# Shaping an antibody Fv against a Colletotrichum cupin domain

One arginine stands out on the ChrR-like cupin domain-containing protein from Colletotrichum: it shares a loop with three acidic residues, right beside a hydrophobic strand. An antibody docking here meets both charges and an oily patch within a short stretch of chain.

The target sequence is: MPLAPKVWIKLVKLSPETGSYTVIVRAEKGGVLPRHRHIESAEIYVIRGDGKHPQTGHFAQGDYVSERKGAVHDPLVFEDEVEMFMMSNGPSAFIDDEGRDLFLMDVPMLQHLADSTSEATCLCEDLNIS

The starting Fv is: VH: QVQLKESGPGLVAPSQSLSITCTVSGFSLRFVGDNWIRQPPGKGLEWLGMIREDGGTSYNSALKSRLSITKDNSKSQVFLKMNSLQTDDTARYYCARNYLPIFSEELKDYWGQGTLVTVSA VL: DIQMTQTTSSLSASLGDRVTISCRASHDVIVELNWYQQKPDGTLKLLIYYTTFLQSGVPSRFSGSGSGTDYSLTISNLEQEDVATYFCQQEYKTPYTFGGGTKLEIK

Predicted complex (target, then binder):
Amino acid sequence: MPLAPKVWIKLVKLSPETGSYTVIVRAEKGGVLPRHRHIESAEIYVIRGDGKHPQTGHFAQGDYVSERKGAVHDPLVFEDEVEMFMMSNGPSAFIDDEGRDLFLMDVPMLQHLADSTSEATCLCEDLNIS
Amino acid sequence: QVQLKESGPGLVAPSQSLSITCTVSGFSLRFVGDNWIRQPPGKGLEWLGMIREDGGTSYNSALKSRLSITKDNSKSQVFLKMNSLQTDDTARYYCARNYLPIFSEELKDYWGQGTLVTVSA
Amino acid sequence: DIQMTQTTSSLSASLGDRVTISCRASHDVIVELNWYQQKPDGTLKLLIYYTTFLQSGVPSRFSGSGSGTDYSLTISNLEQEDVATYFCQQEYKTPYTFGGGTKLEIK
């Protein structure tokens, strides 16, 4: 499902009980992930590709990135195709320059989007989405 | 489809207050914020402020003391209030959805048509 | 505040021409730059967001480019309906300021 311009997610797991979720993020060349804040911590593994993070520098296939609770990121422009596994321990927020929330990415929102599209298909079910 | 429509008083006397209502449809103010922009006749665009989905606001620093933006999510309405109007506040006033390309590849018509407000004695 | 400068206030071109409109920011806006079209009747329309992405329904003859402080809008195969004033706007930091506009006319 689309997340941002030329950036897509696949739902792997939704946990309504804890508010955590797991997604696979795929970005095409030229994709832009808007400014955001990790409300809770997140763990990220780079499945393939490489890129440049505004705050932490270059990342590449096989890298593991641990995002602290409250970490804030300027927009990330993907210069090449990238695929990442991300487990988030709670909501993420897309924010303005003052750090105010413009849009929440949380279990209720992801569940709503999954229910609104049949494209969250057999693959999501095989990955035990609940 | 996304639609925004401004409704305002048309004519206002100097020193009075302006109130404009933006009625939105095709999206929820619970998930997406709203901006206010104005354009004086024959001049450029001036960003006035915004209200976010959580109700937080930001204002143009030059106008901040005179502006108030509020909303009612259940009525799909955003309200602009501006105090102490002067004749140079004459402008077309627009509401526009915060541009946030999240969970969508296609986004249409983020601006209302605008409402003309004339400040005249 | 971030100042947005469009040094060309007026531009005249012929049907079928390729035109480029420039916009400069006083600070790096990290591709958070939009282009708006205002038709002579006052109608406003988003054309480009995040520097390069076309809004739905915008003809592919419009394209955007740039990074850092320097940005451009390009119109290829200029058509009569492209007669308008074009504004850039940054959304990196509030206030979300606009450029002064570039008025495009057909000879």

All structures and binding effects here are computed, and none has been measured. Numbering runs sequentially along each chain, and antibody residues are marked VH or VL.

That arginine is target R100. In the starting model, VH R52 lies against it while forming salt bridges with target D96 and E98. From CDR-H3, VH I102 and F103 reach into the hydrophobic patch. VL covers target P5, V32 and P75, and VL E32 pairs with target R35. Each mutant is compared with the parent, the best design so far.

## 1. VH R52→H/E105→D and VL Y92→I/Y96→V

This mutant ranks worse. In the parent, VH R52 bridges to the acidic loop and VL Y92 rests on target R35, while the other two residues only graze the target. The mutant cannot be placed reliably, and no single edit can be blamed.

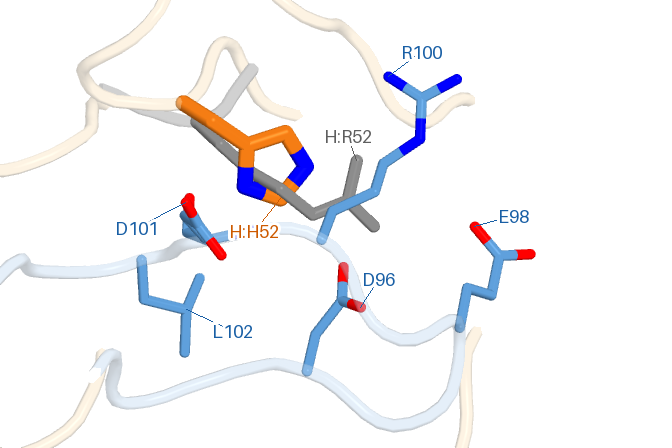
VH R52→H near target D96, E98 and R100, with the old side chain gray, the new one orange and the target blue. Each close-up shows one of several predicted models, with close polar atoms joined by dashes; only those that persist from model to model count as bonds in the text.

## 2. VH F103→W and VL Y50→V/K93→E/T94→R

Predicted binding is worse. VH F103 normally nestles among target L3, F103, M105 and a helix, and VL Y50 covers target P5, V32 and P34. Enlarging one ring and removing the other may spoil the fit, but there is no dependable model to check.

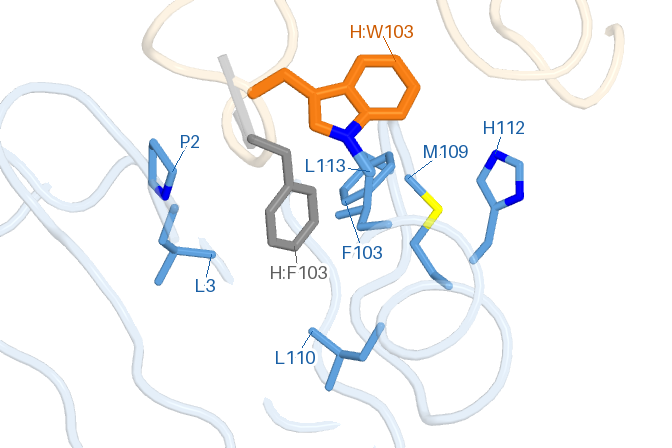
VH F103→W among target L3, F103, M109 and L113.

## 3. VH S58→K

Lysine here ranks worse. The serine, in CDR-H2, hydrogen-bonds to target E98. A positive charge looks suited to the acidic loop, yet the docking becomes uncertain, and the contacts do not say why.

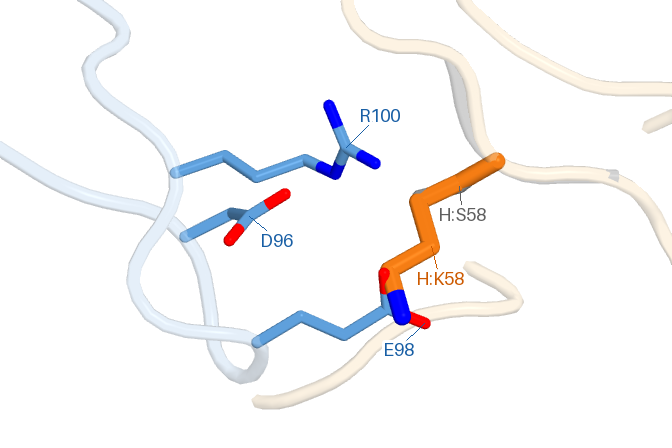
VH S58→K laid onto the parent's pose, near target D96, E98 and R100.

## 4. VL Y92→L

The leucine mutant is predicted to bind worse. In CDR-L3, the tyrosine lies against target R35 and makes a backbone hydrogen bond to it. Leucine could in principle keep that bond, but no trustworthy pose emerges to show what changes.

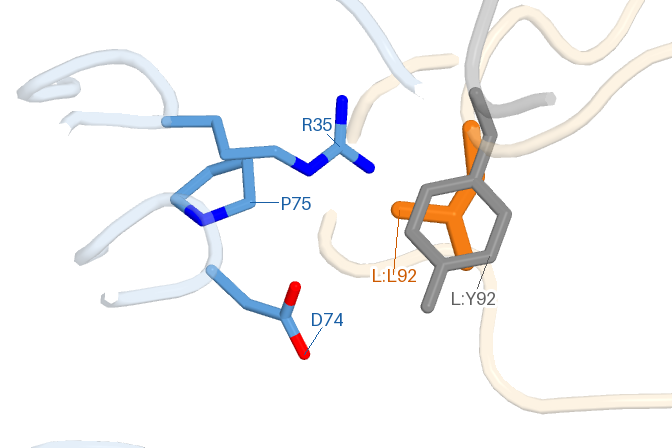
VL Y92→L beside target R35, D74 and P75.

## 5. VH F31→N

This edit ranks better and is carried forward. Neither residue at this CDR-H1 position makes steady contact with the target, so the contacts leave the gain unexplained.

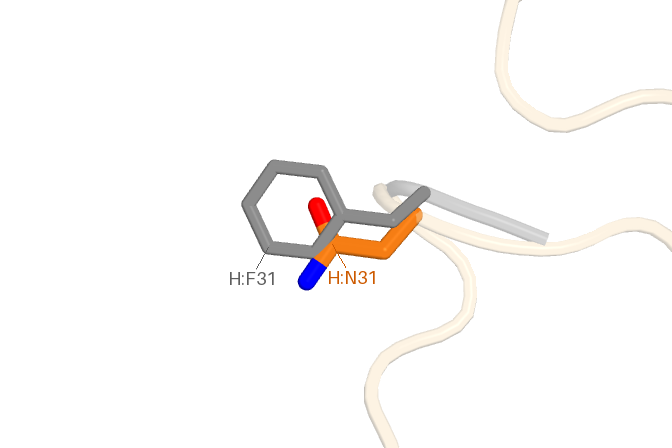
VH F31→N, with the old binder laid onto the new pose and no target residue close enough to draw.

## 6. VL Y49→L

The mutant ranks far worse. This framework tyrosine only brushes target P5, yet with leucine the complex has no convincing arrangement. Perhaps the ring supports the neighboring binding loops, a job its target contacts would not reveal.

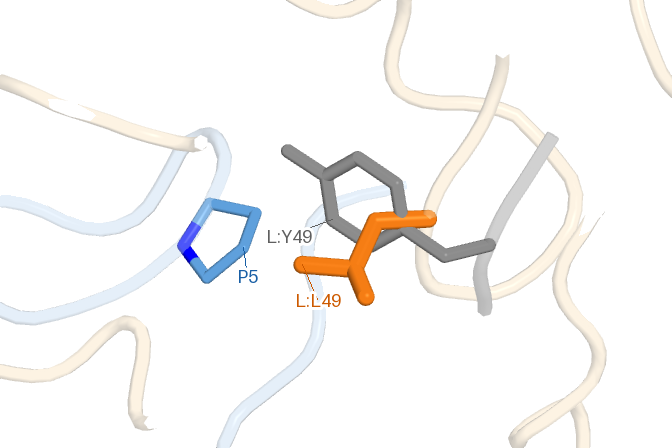
VL Y49→L next to target P5.

## 7. VH R52→Y

With tyrosine, the Fv is predicted to bind far better and becomes the parent. The salt bridge to target D96 gives way to a hydrogen bond, and the ring lies against target D96, R100 and L102. VH V32 also gains contact with target L102, although VH S58 loses target E98 and VH F103 loses target M109.

Tyrosine probably suits this mixed surface because it satisfies the aspartate and covers the leucine without pressing a positive charge against target R100.

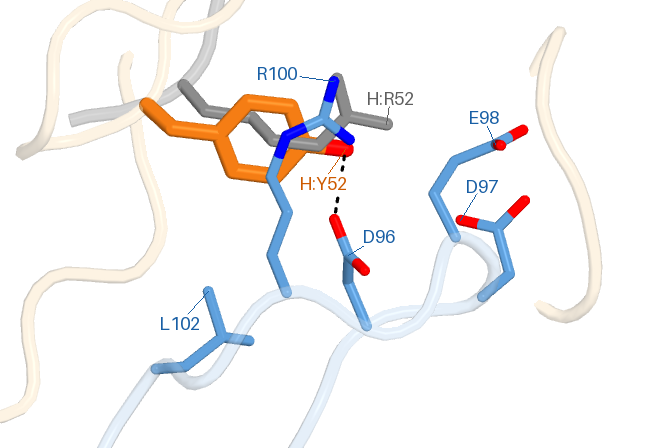
VH R52→Y with target D96, R100 and L102.

## 8. VH T57→A/S58→K/N98→R and VL Y92→N

Together these rank better, and all four are kept. VH K58 forms salt bridges with target D96 and D97, where the serine no longer had a steady partner. VL N92 gives up the tyrosine's bonds to target R35 and D74, while VH A57 and R98 make no lasting contact. Elsewhere, VH F103 regains target M109 and VH E105 meets target P2.

The same lysine ranks worse in mutant 3. Removing the nearby charge of VH R52 may have made it useful, though the accompanying edits prevent assigning credit.

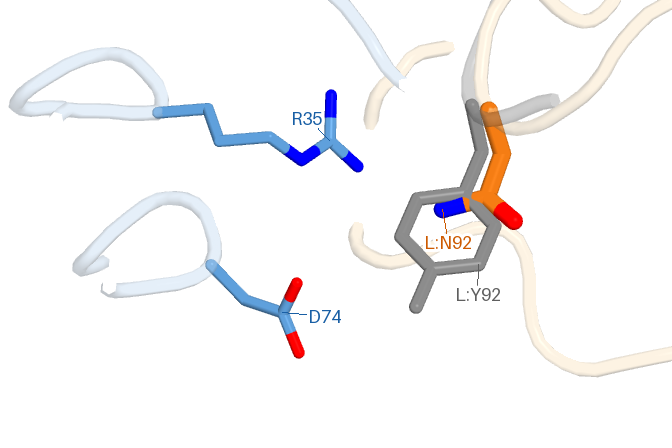
VL Y92→N beside target R35 and D74.

## 9. VH R30→Y/G56→L/F103→L and VL N92→L

This combination is predicted to bind far worse. VH L103 keeps the backbone hydrogen bond with target L3 but loses the ring's packing against target L3, F94, M105 and M109. The other edits preserve or add contacts: VH Y30 with target F103, VH L56 with target R100, and VL L92 with target R35. An underfilled hydrophobic patch is the likeliest cause, though it is not tested alone.

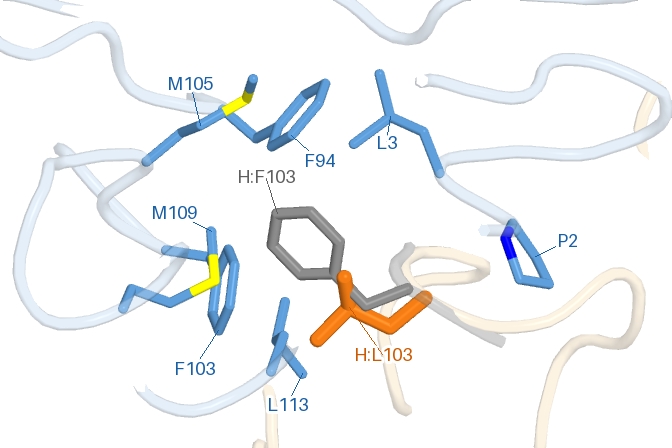
VH F103→L among target L3, F94, F103, M105, M109 and L113.

## 10. VH K58→G/L100→F and VL Y49→W/K93→F

These edits rank far worse. Glycine cannot make the lysine's salt bridges to target D96 and D97, and bulky rings replace three residues that only skim the target. Lost charge pairing and crowding are both plausible, but the pose is too uncertain to distinguish them.

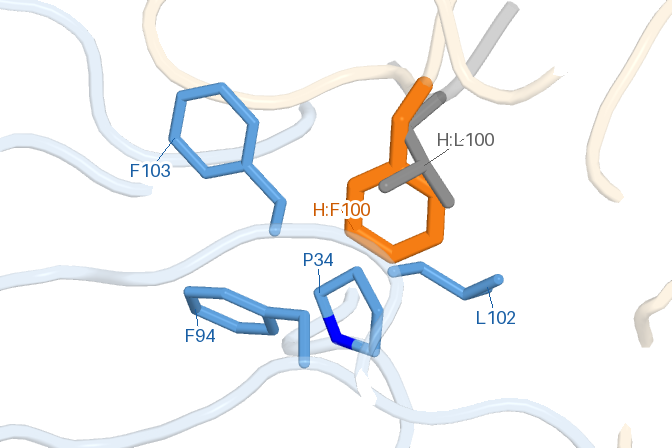
VH L100→F near target P34, F94, L102 and F103.

## 11. VH L29→A/Y52→L and VL T94→R/Y96→K

Predicted binding is far worse than the parent's. VH L52 loses the hydrogen bond to target D96 and the packing against target R100, and VL K96 loses the tyrosine's hold on target D97. VH position 29 stays out of contact.

VL R94 does form salt bridges with target D96 and D97, but VH K58 leaves those partners for target E98. The added positive charge seems to compete for acids that were already paired.

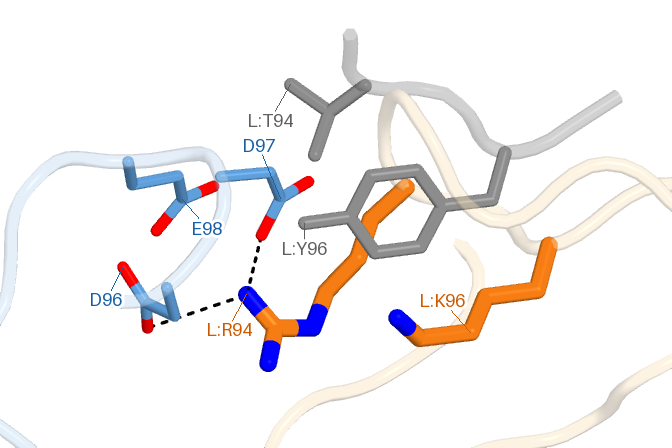
VL T94→R/Y96→K facing target D96, D97 and E98.

## 12. VH I102→V

Valine ranks about the same, so the parent keeps isoleucine. The smaller side chain retains target F94 and trades target F103 for P34, while VH L100 picks up target F94. The packing appears to redistribute around the missing carbon.

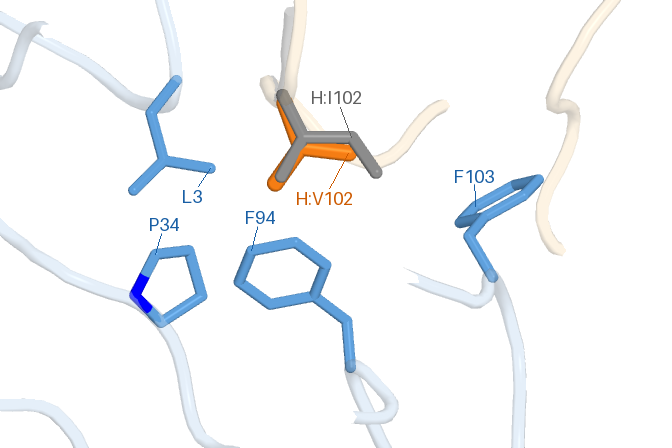
VH I102→V among target L3, P34, F94 and F103.

## 13. VH V32→P/Y99→T/K108→D and VL T51→A

This mutant ranks better and takes over as parent. VH P32 sits against target L102, which the valine only grazed, and the other three positions have no steady target contact before or after. VL V31 also gains target V32, and VL T94 adds a hydrogen bond to target D97. Closer hydrophobic packing may help, but indirect effects of the other edits could matter as much.

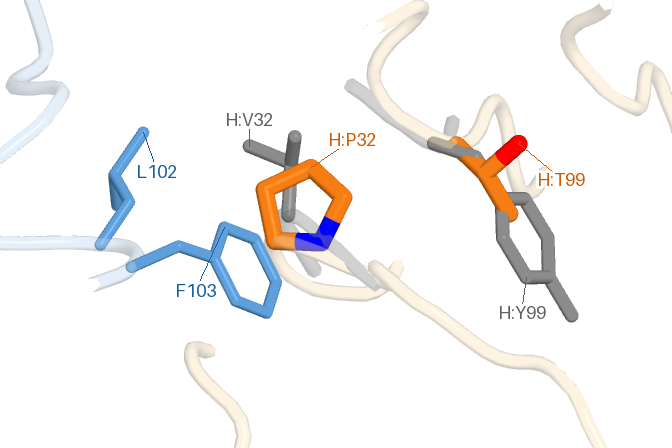
VH V32→P/Y99→T with target L102 and F103.

## 14. VL F53→D

The aspartate mutant is predicted to bind worse and is dropped. It gains a salt bridge with target K6 but surrenders the ring's packing against target P5, K6 and V32. Nearby, VL V31 loses target V32, and VL Y49 replaces VL Y50 against target P5. One charge pair apparently does not repay the lost hydrophobic cover.

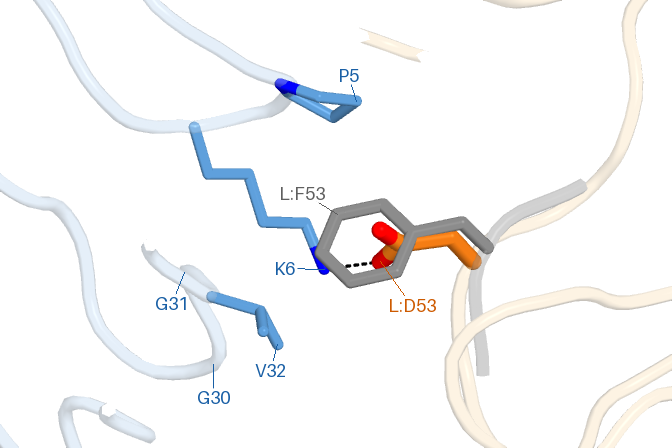
VL F53→D beside target P5, K6 and V32.

## The final design and what this target wants

Mutant 13 is the best overall and ranks far better than the start. It carries VH F31→N/V32→P/R52→Y/T57→A/S58→K/N98→R/Y99→T/K108→D and VL T51→A/Y92→N, and its interface is predicted with confidence.

Its sequence is: VH: QVQLKESGPGLVAPSQSLSITCTVSGFSLRNPGDNWIRQPPGKGLEWLGMIYEDGGAKYNSALKSRLSITKDNSKSQVFLKMNSLQTDDTARYYCARRTLPIFSEELDDYWGQGTLVTVSA VL: DIQMTQTTSSLSASLGDRVTISCRASHDVIVELNWYQQKPDGTLKLLIYYATFLQSGVPSRFSGSGSGTDYSLTISNLEQEDVATYFCQQENKTPYTFGGGTKLEIK

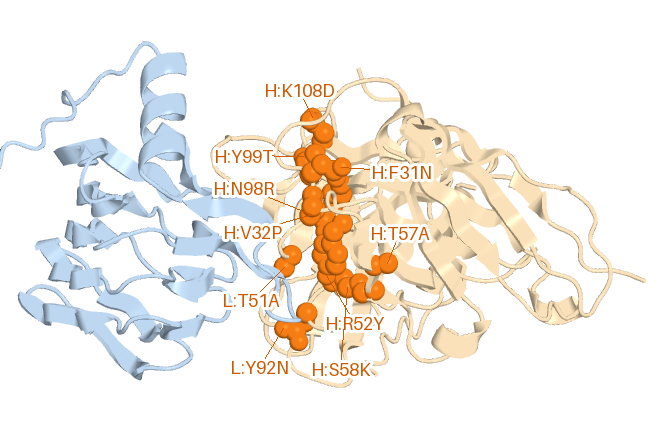
The final complex, with the target pale blue, the binder pale orange and side chains that differ from the start as orange spheres.

At the target's charged loop, the predictions favor tyrosine at VH 52, bonding to target D96 while covering target R100 and L102. This is the largest gain traced to one edit. Around it, the best model pairs VH K58 with target D96 and D97 and VH D54 with target R100, while neutral VL T94 and Y96 hydrogen-bond to target D97.

On the hydrophobic patch, they favor phenylalanine at VH 103 and a branched aliphatic residue, isoleucine or valine, at VH 102, with VH P32 and L100 against target L102. Near target P5 and V32, they favor keeping the aromatic VL Y49, Y50 and F53. The salt bridge from VL E32 to target R35 remains, though no mutant tests it.

The predictions argue against arginine facing target R100, leucine at VL 49, and exchanging the VL F53 ring for a salt bridge. Less firmly, since those edits come in groups, they discourage resizing VH F103 or crowding more positive charge around the acidic loop.